# A nanobody interface on a cytochrome c domain-containing protein

An arginine flanked by an aspartate and a tyrosine marked the site studied on the target, a cytochrome c domain-containing protein from Pseudomonadota. All structures and binding outcomes described here were computed, and none was measured experimentally.

Target sequence: MKLFARTAFAAALLGSASFAGSIAPSDVQFGESGEIQASLTGVAGDAANGRKLFMNRKKGNCLACHVNTEMSEQTFHGEVGPELDGVADRYETEGLRGILVNSKMMFEGTIMPAFYKDAGYNRTLKKFIGKTILEAQEVEDVLAYLLTLKE

Starting nanobody sequence: QVQLVESGGGLVQTGDSLRLSCAASGRTFGFYAMGWFRQAPGKERELVAAIGIGKGRTYYADFAKGRFTISRDNAKNMLYLRMSSLKPEDTAVYYCAATNSERDYLSEEKYKYWGQGTQVTVSS

Predicted starting complex, target first:
């Protein structure tokens, strides 16, 4: 039973540039300013899905704190955080990825949730390891959507 | 919106040090990149130093490197410029400015919010 898990993991890891796997939350590498250079998955984000995730109250829930005029069909936009209109013209892709994954790496004291941080702050509960608000590809999808928000 | 007020300017002698301060309005200070600009009589305004959004990277113009230090205190909504080894060429009005562009915070045209300026005069 225990030997089967080793074989699957060992076979998958040698071709990182061509591999479609995702970077685990604990393996994410942040730059000094909180930016993330690498795609979490190596797969292009789906902006249409990112848009849905942005407003989904159980996922991004971004309208709770951010104004976004591209979503004028949504009746309420919170103003706790900065407006997201034109955000693609104000931030690099790598900065936005870092903010989505864990905004505290760029903004000390922010109340914005870390969307791709392992809930394993309480590591004694092993069955919750790897649970994040957004999955790795969902982060890339929201990022792709944000990159459409130009002035 | 943000309002900016500079202070700490004055008349000093060559070789002296000064610290300029810039008080910003509001808790949103941390969402802005900040810059110090200066304009001497008859000259174009020029960037002295800038600091990015959040923990922010710093930039210094060549004439400022090694003599000037930009810093920010987001909890107090303060921007600072420590100037040392001052020269008569540093005589100018110094401006605090803010931009919401992390990408282009070295570009003066991106700065939408400006203070009224504080005079620094360096005599021989």
């Amino acid at each position: 039973m225990k030997l089967f898990a080793r074989t699957a993991f060992a076979a998958a890891l040698l071709g990182s540039a061509s591999f479609a796997g995702s970077i685990a939350p604990s393996d994410v590498q942040f730059g000094e300013s909180g930016e993330i250079q690498a795609s979490l998955t190596g797969v292009a984000g789906d902006a249409a899905n990112g848009r849905k995730l942005f407003m989904n109250r159980k996922k991004g829930n971004c309208l709770a704190c951010h104004v976004n005029t591209e979503m004028s069909e949504q009746t309420f936009h919170g103003e706790v955080g900065p407006e997201l209109d034109g955000v693609a013209d104000r931030y690099e892709t790598e900065g936005l990825r870092g903010i989505l994954v864990n905004s505290k790496m760029m903004f000390e004291g922010t109340i914005m949730p870390a969307f791709y941080k392992d809930a394993g702050y309480n590591r004694t509960l092993k069955k919750f390891i790897g649970k994040t608000i957004l999955e790795a590809q969902e982060v890339e999808d929201v990022l792709a959507y944000l990159l459409t928000l130009k002035e | 919106q943000v309002q900016l007020v500079e202070s700490g300017g004055g008349l000093v002698q060559t070789g002296d040090s000064l610290r300029l301060s810039c008080a910003a309005s509001g808790r949103t200070f941390g969402f802005y990149a900040m810059g110090w600009f200066r304009q001497a009589p008859g000259k174009e305004r020029e960037l002295v130093a800038a600091i990015g959004i959040g923990k922010g990277r710093t930039y210094y113009a060549d004439f400022a490197k090694g003599r000037f230090t930009i810093s920010r205190d987001n909890a107090k909504n303060m921007l600072y410029l420590r100037m040392s080894s001052l020269k008569p060429e540093d005589t100018a009005v110094y401006y605090c400015a803010a931009t919401n562009s992390e990408r282009d915070y070295l570009s003066e045209e991106k700065y939408k919010y400006w203070g009224q300026g504080t005079q620094v005069t360096v005599s021989s």

Residues were numbered sequentially along each chain, without an antibody scheme. In the starting model, the binder's third complementarity-determining loop (CDR3) met that arginine, target Arg90, through Asn100, Glu102 and Arg103. Phe31 in CDR1 lay against target Pro82 and Phe107. In CDR2, Ile53 touched target Tyr91 and Phe107, and Arg57 formed a salt bridge with target Glu35. Each variant was made from, and compared with, the best design so far, termed the baseline.

## CDR3 beside target Arg90

The CDR3 substitution R103S was predicted to bind worse than the starting design. Binder Arg103 had hydrogen-bonded to the backbone of target Ala88, Arg90 and Tyr91, rested against Arg90 and Glu92, and formed a salt bridge with Glu92. The variant could not be placed reliably on the target, plausibly because serine was too short to span these residues.

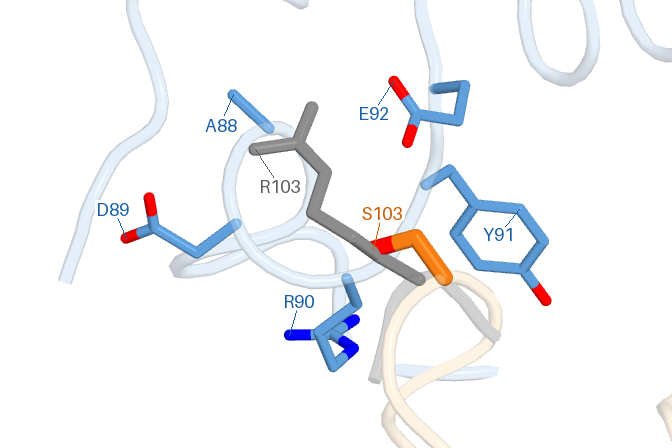
R103S laid onto the baseline pose near target Ala88 to Glu92, with the old side chain gray, the new one orange and target residues blue. Here and below, any dashes link polar atoms that lie close in one sampled model; some don't hold up in repeat predictions, and the text doesn't count them.

S101D, in the same loop, scored far below the baseline. Binder Ser101 had only grazed target Asp89 and Arg90, yet replacing it left no dependable model of the complex. Repulsion between the new carboxylate and target Asp89 was a possible cause.

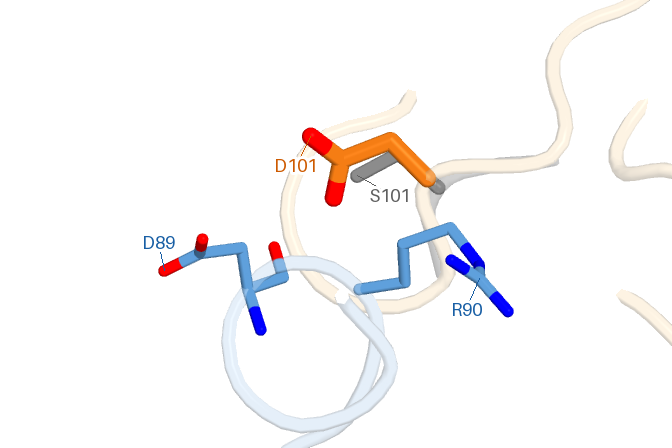
S101D laid onto the baseline pose, beside target Asp89 and Arg90.

## CDR2 near target Glu32 and Phe107

With G56H in CDR2, the nanobody was expected to be a stronger binder. Gly56 had made no consistent contact, whereas histidine leaned against target Glu32, probably adding useful contact surface. G56H was carried forward.

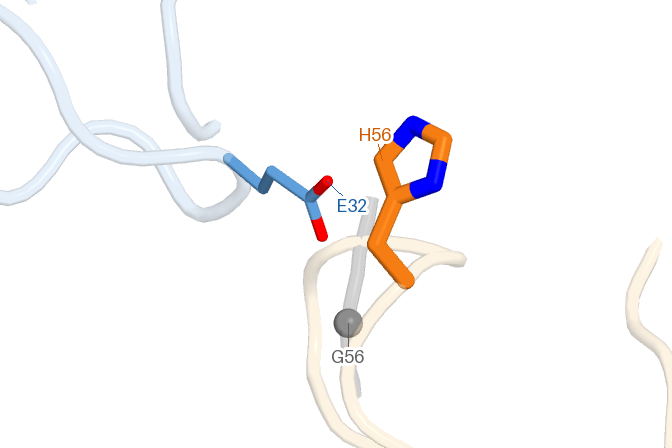
G56H beside target Glu32, with the previous binder laid onto the new pose.

The nearby substitution I53P was predicted to bind far worse. Binder Ile53 had nestled against the rings of target Tyr91 and Phe107, and with proline the binding position became uncertain. Proline may have both reduced this hydrophobic contact and distorted the loop.

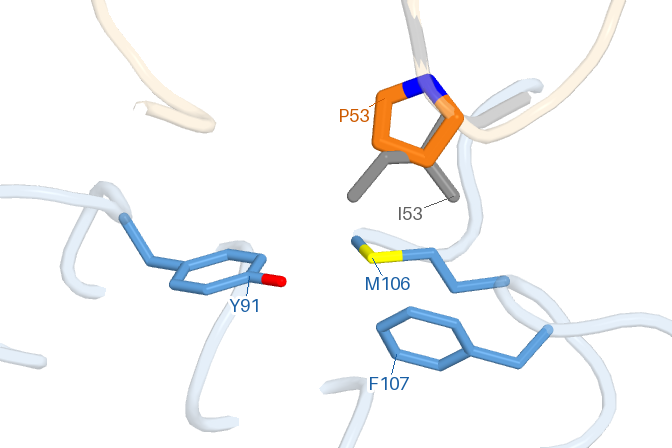
I53P laid onto the baseline pose, with target Tyr91, Met106 and Phe107.

## CDR3 along target Ala88 to Glu92

R103G scored far below the baseline. Binder Arg103 had lain along target Asp89 to Glu92, with its hydrogen bonds and salt bridge in place, while the variant had no well-defined position. Glycine removed the whole side chain and may also have loosened the loop.

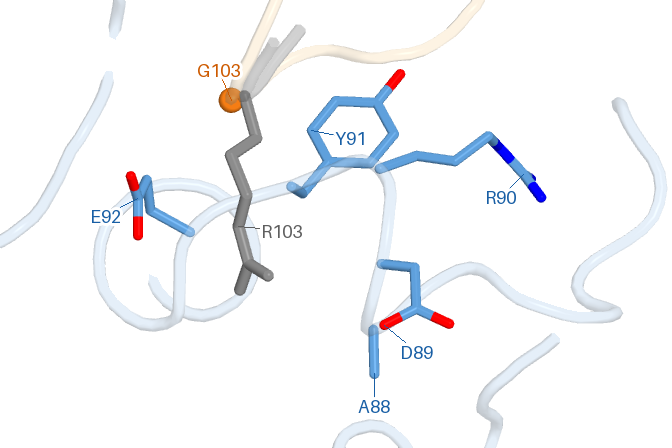
R103G laid onto the baseline pose, along target Ala88 to Glu92.

One position earlier, E102W was expected to make a much weaker binder. Binder Glu102 had shared a main-chain hydrogen bond with target Arg90 and touched Tyr91. No reliable complex emerged with tryptophan, suggesting that its bulky ring fitted poorly where the two backbones met.

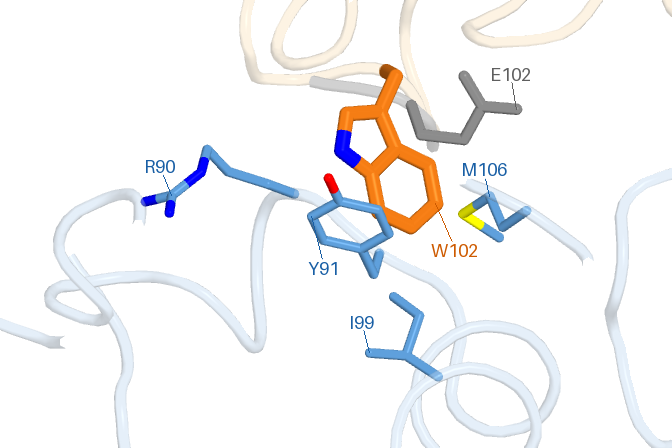
E102W laid onto the baseline pose, with target Arg90, Tyr91, Ile99 and Met106.

The charge reversal R103E was predicted to bind far worse. It replaced the salt-bridge partner of target Glu92 with a like charge, and the binder could no longer be positioned with confidence. Repulsion may have contributed, although the neutral replacements had also fared poorly, pointing to the loss of arginine's reach and hydrogen bonding.

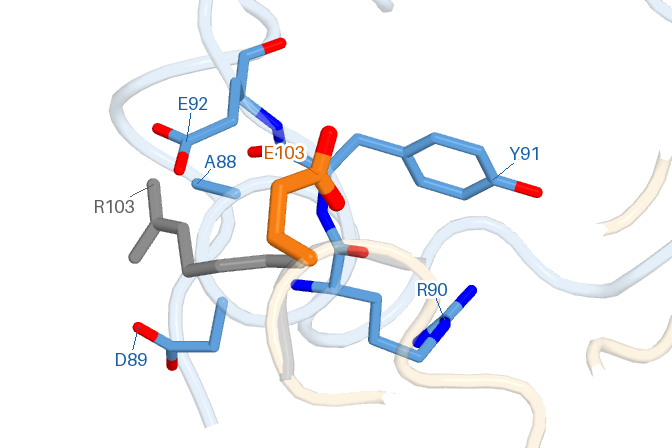
R103E laid onto the baseline pose, beside target Asp89, Arg90 and Glu92.

S101Y scored above the baseline. Ser101 had rested against target Arg90, whereas tyrosine contacted Asp89, Arg90 and Glu151 and hydrogen-bonded to Glu151. Binder Ile53 also gained contact with target Met106. A long, uncharged side chain with a hydroxyl apparently suited these acidic surroundings better than serine or aspartate. S101Y joined G56H in the baseline.

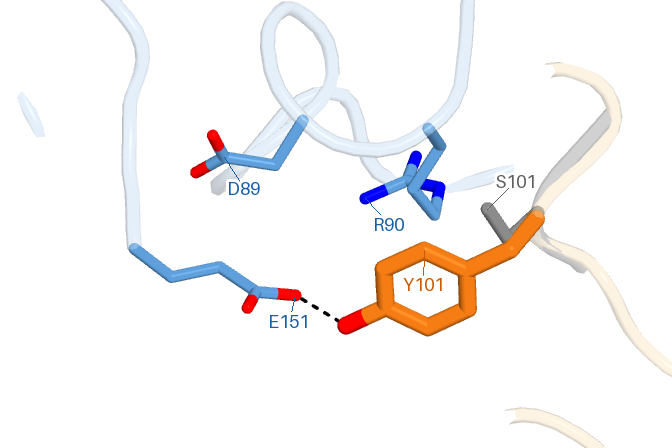
S101Y with target Asp89, Arg90 and Glu151.

## The loops facing target Met106, Glu83 and Arg90

A variant combining G54L in CDR2 with N100R in CDR3 was predicted to bind better. Gly54 had scarcely reached target Met106, while leucine made hydrophobic contact with Met106 and Phe107. Arg100 kept the contact that asparagine had made with target Arg90 and added a salt bridge to Glu83, perhaps offsetting the closeness of the two positive charges.

Binder Lys55 also settled against target Met106 and gained backbone hydrogen bonds with it and Ser33. Meanwhile, binder Phe31 lost contact with target Phe107, and Ile53 with target Tyr91 and Met106. Both substitutions were retained, though neither could be credited individually.

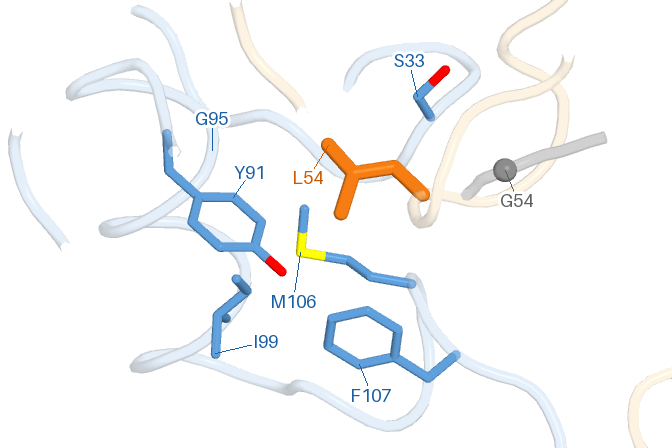
G54L with target Ser33, Tyr91, Gly95, Ile99, Met106 and Phe107.

Together, R27M in CDR1 and R103L in CDR3 scored far below this baseline. Binder Arg27 had formed a salt bridge with target Glu83. Arg103 had still lain along target Asp89 to Glu92 and hydrogen-bonded to the backbone of Ala88 and Arg90, though now without its salt bridge. The variant gave no trustworthy complex. Earlier results made R103L the likelier cause, but the two effects were not separated.

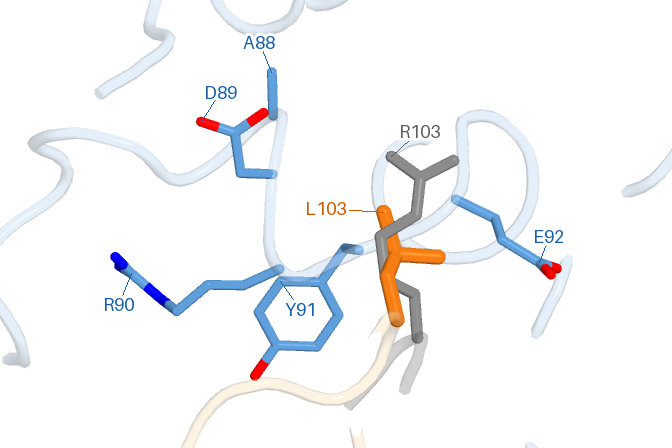
R103L with target Ala88 to Glu92.

The pair I53W and R103E was expected to give a much weaker binder. Binder Ile53 had touched target Phe107, and Arg103 had followed the segment around target Arg90, but the variant's placement was unresolved. Because R103E alone had already been highly unfavorable, the result said little about tryptophan at position 53.

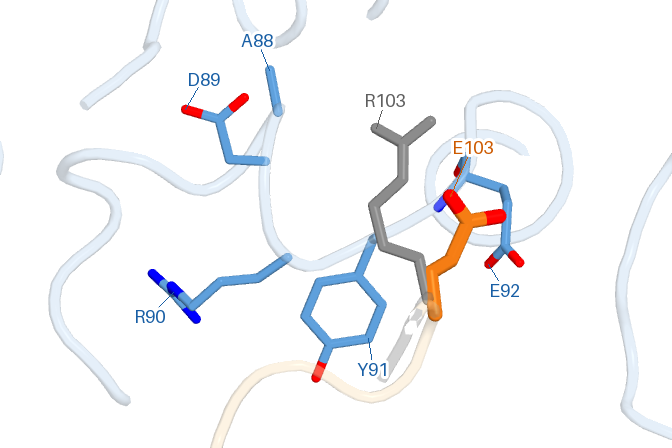
R103E in the double variant, laid onto the baseline pose near target Ala88 to Glu92.

R103Q was predicted to bind far worse. Although glutamine could donate hydrogen bonds, as arginine had to the backbone of target Ala88, no convincing binding arrangement resulted. Polarity alone therefore seemed insufficient without arginine's length and charged guanidinium group.

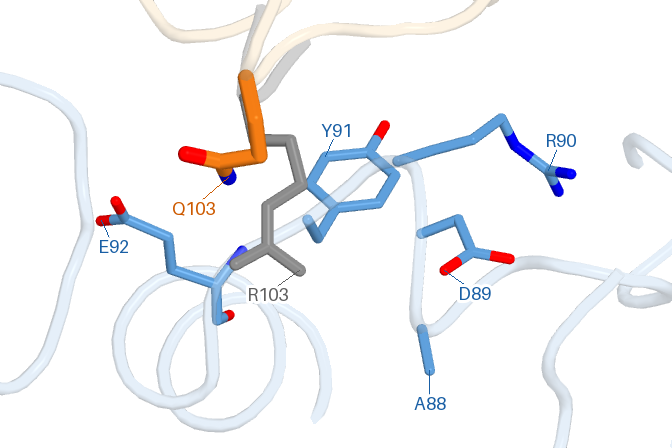
R103Q with target Ala88 to Glu92.

## CDR1 at target Gly81 to Glu83, and CDR3 at Asp89

The CDR1 substitution R27I scored about level with the baseline. The salt bridge to target Glu83 disappeared, isoleucine found no lasting partner, and binder His56 lost contact with target Glu32. That bridge appeared dispensable, possibly because binder Arg100 also paired with Glu83. The baseline kept Arg27.

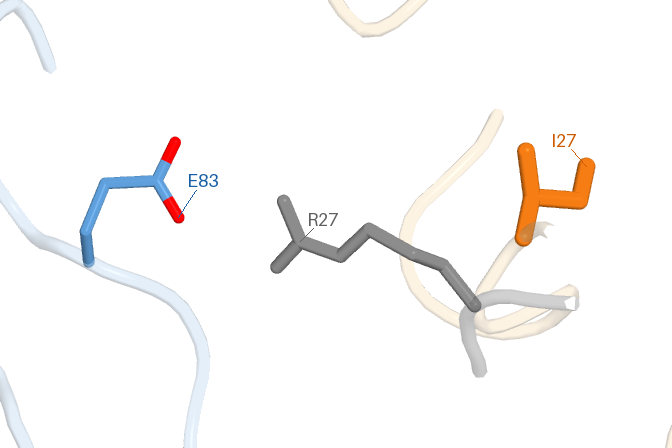
R27I beside target Glu83.

With F31W, also in CDR1, the nanobody was expected to be a stronger binder. Both rings lay against target Gly81 and Pro82, so the contacts did not explain the gain, although the larger indole may have covered this loop more fully. F31W was carried forward.

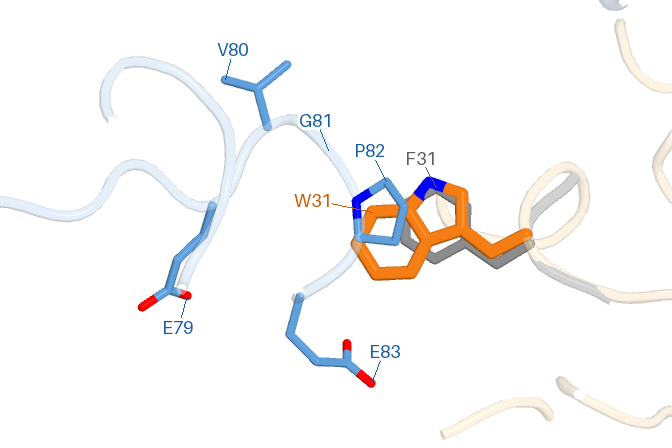
F31W with target Glu79 to Glu83.

The double reversion W31F and Y101S scored far below the baseline. Phe31 still touched target Gly81 and Pro82, but Ser101 only brushed Asp89 and Arg90 and no longer reached Glu151. Binder Arg27 gained a salt bridge to target Glu83, and Arg103 a hydrogen bond to the backbone of target Tyr91, without making up the difference. The result agreed with the separate gains from F31W and S101Y, and both were kept.

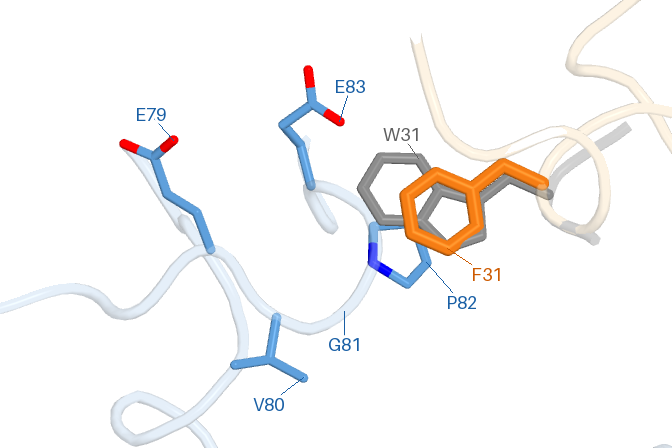
W31F with target Glu79 to Glu83.

## The whole interface

The best design carried F31W, G54L, G56H, N100R and S101Y. It was predicted to bind far better than the starting nanobody, and its interface was modelled with confidence.

Final nanobody sequence: QVQLVESGGGLVQTGDSLRLSCAASGRTFGWYAMGWFRQAPGKERELVAAIGILKHRTYYADFAKGRFTISRDNAKNMLYLRMSSLKPEDTAVYYCAATRYERDYLSEEKYKYWGQGTQVTVSS

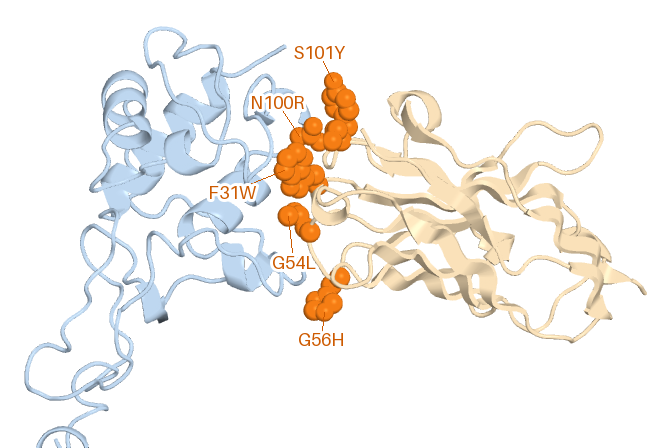
The final complex, with the target pale blue, the binder pale orange and side chains that differ from the start as orange spheres.

The predictions favored a CDR3 laid along target Ala88 to Glu92, with binder Glu102 and Arg103 hydrogen-bonded to the backbone of target Arg90. Position 103 called for arginine over every replacement tried, and position 101 for a tyrosine reaching target Glu151. Arginine at 100, facing target Glu83, was favored jointly with leucine at 54, which in the final model contacted target Ile99, Met106 and Phe107.

Around this core, the predictions favored a large aromatic residue at 31 over target Gly81 and Pro82, and retained isoleucine at 53 against target Phe107. Binder Lys55 contacted target Ser33, Met105 and Met106, and Arg57 now paired with target Glu92, but neither position was varied. His56 helped when introduced yet had no steady contact in the final model, and position 27 tolerated isoleucine. The changes to avoid, according to the predictions, were replacement of Arg103, aspartate or a return to serine at 101, tryptophan at 102 and proline at 53.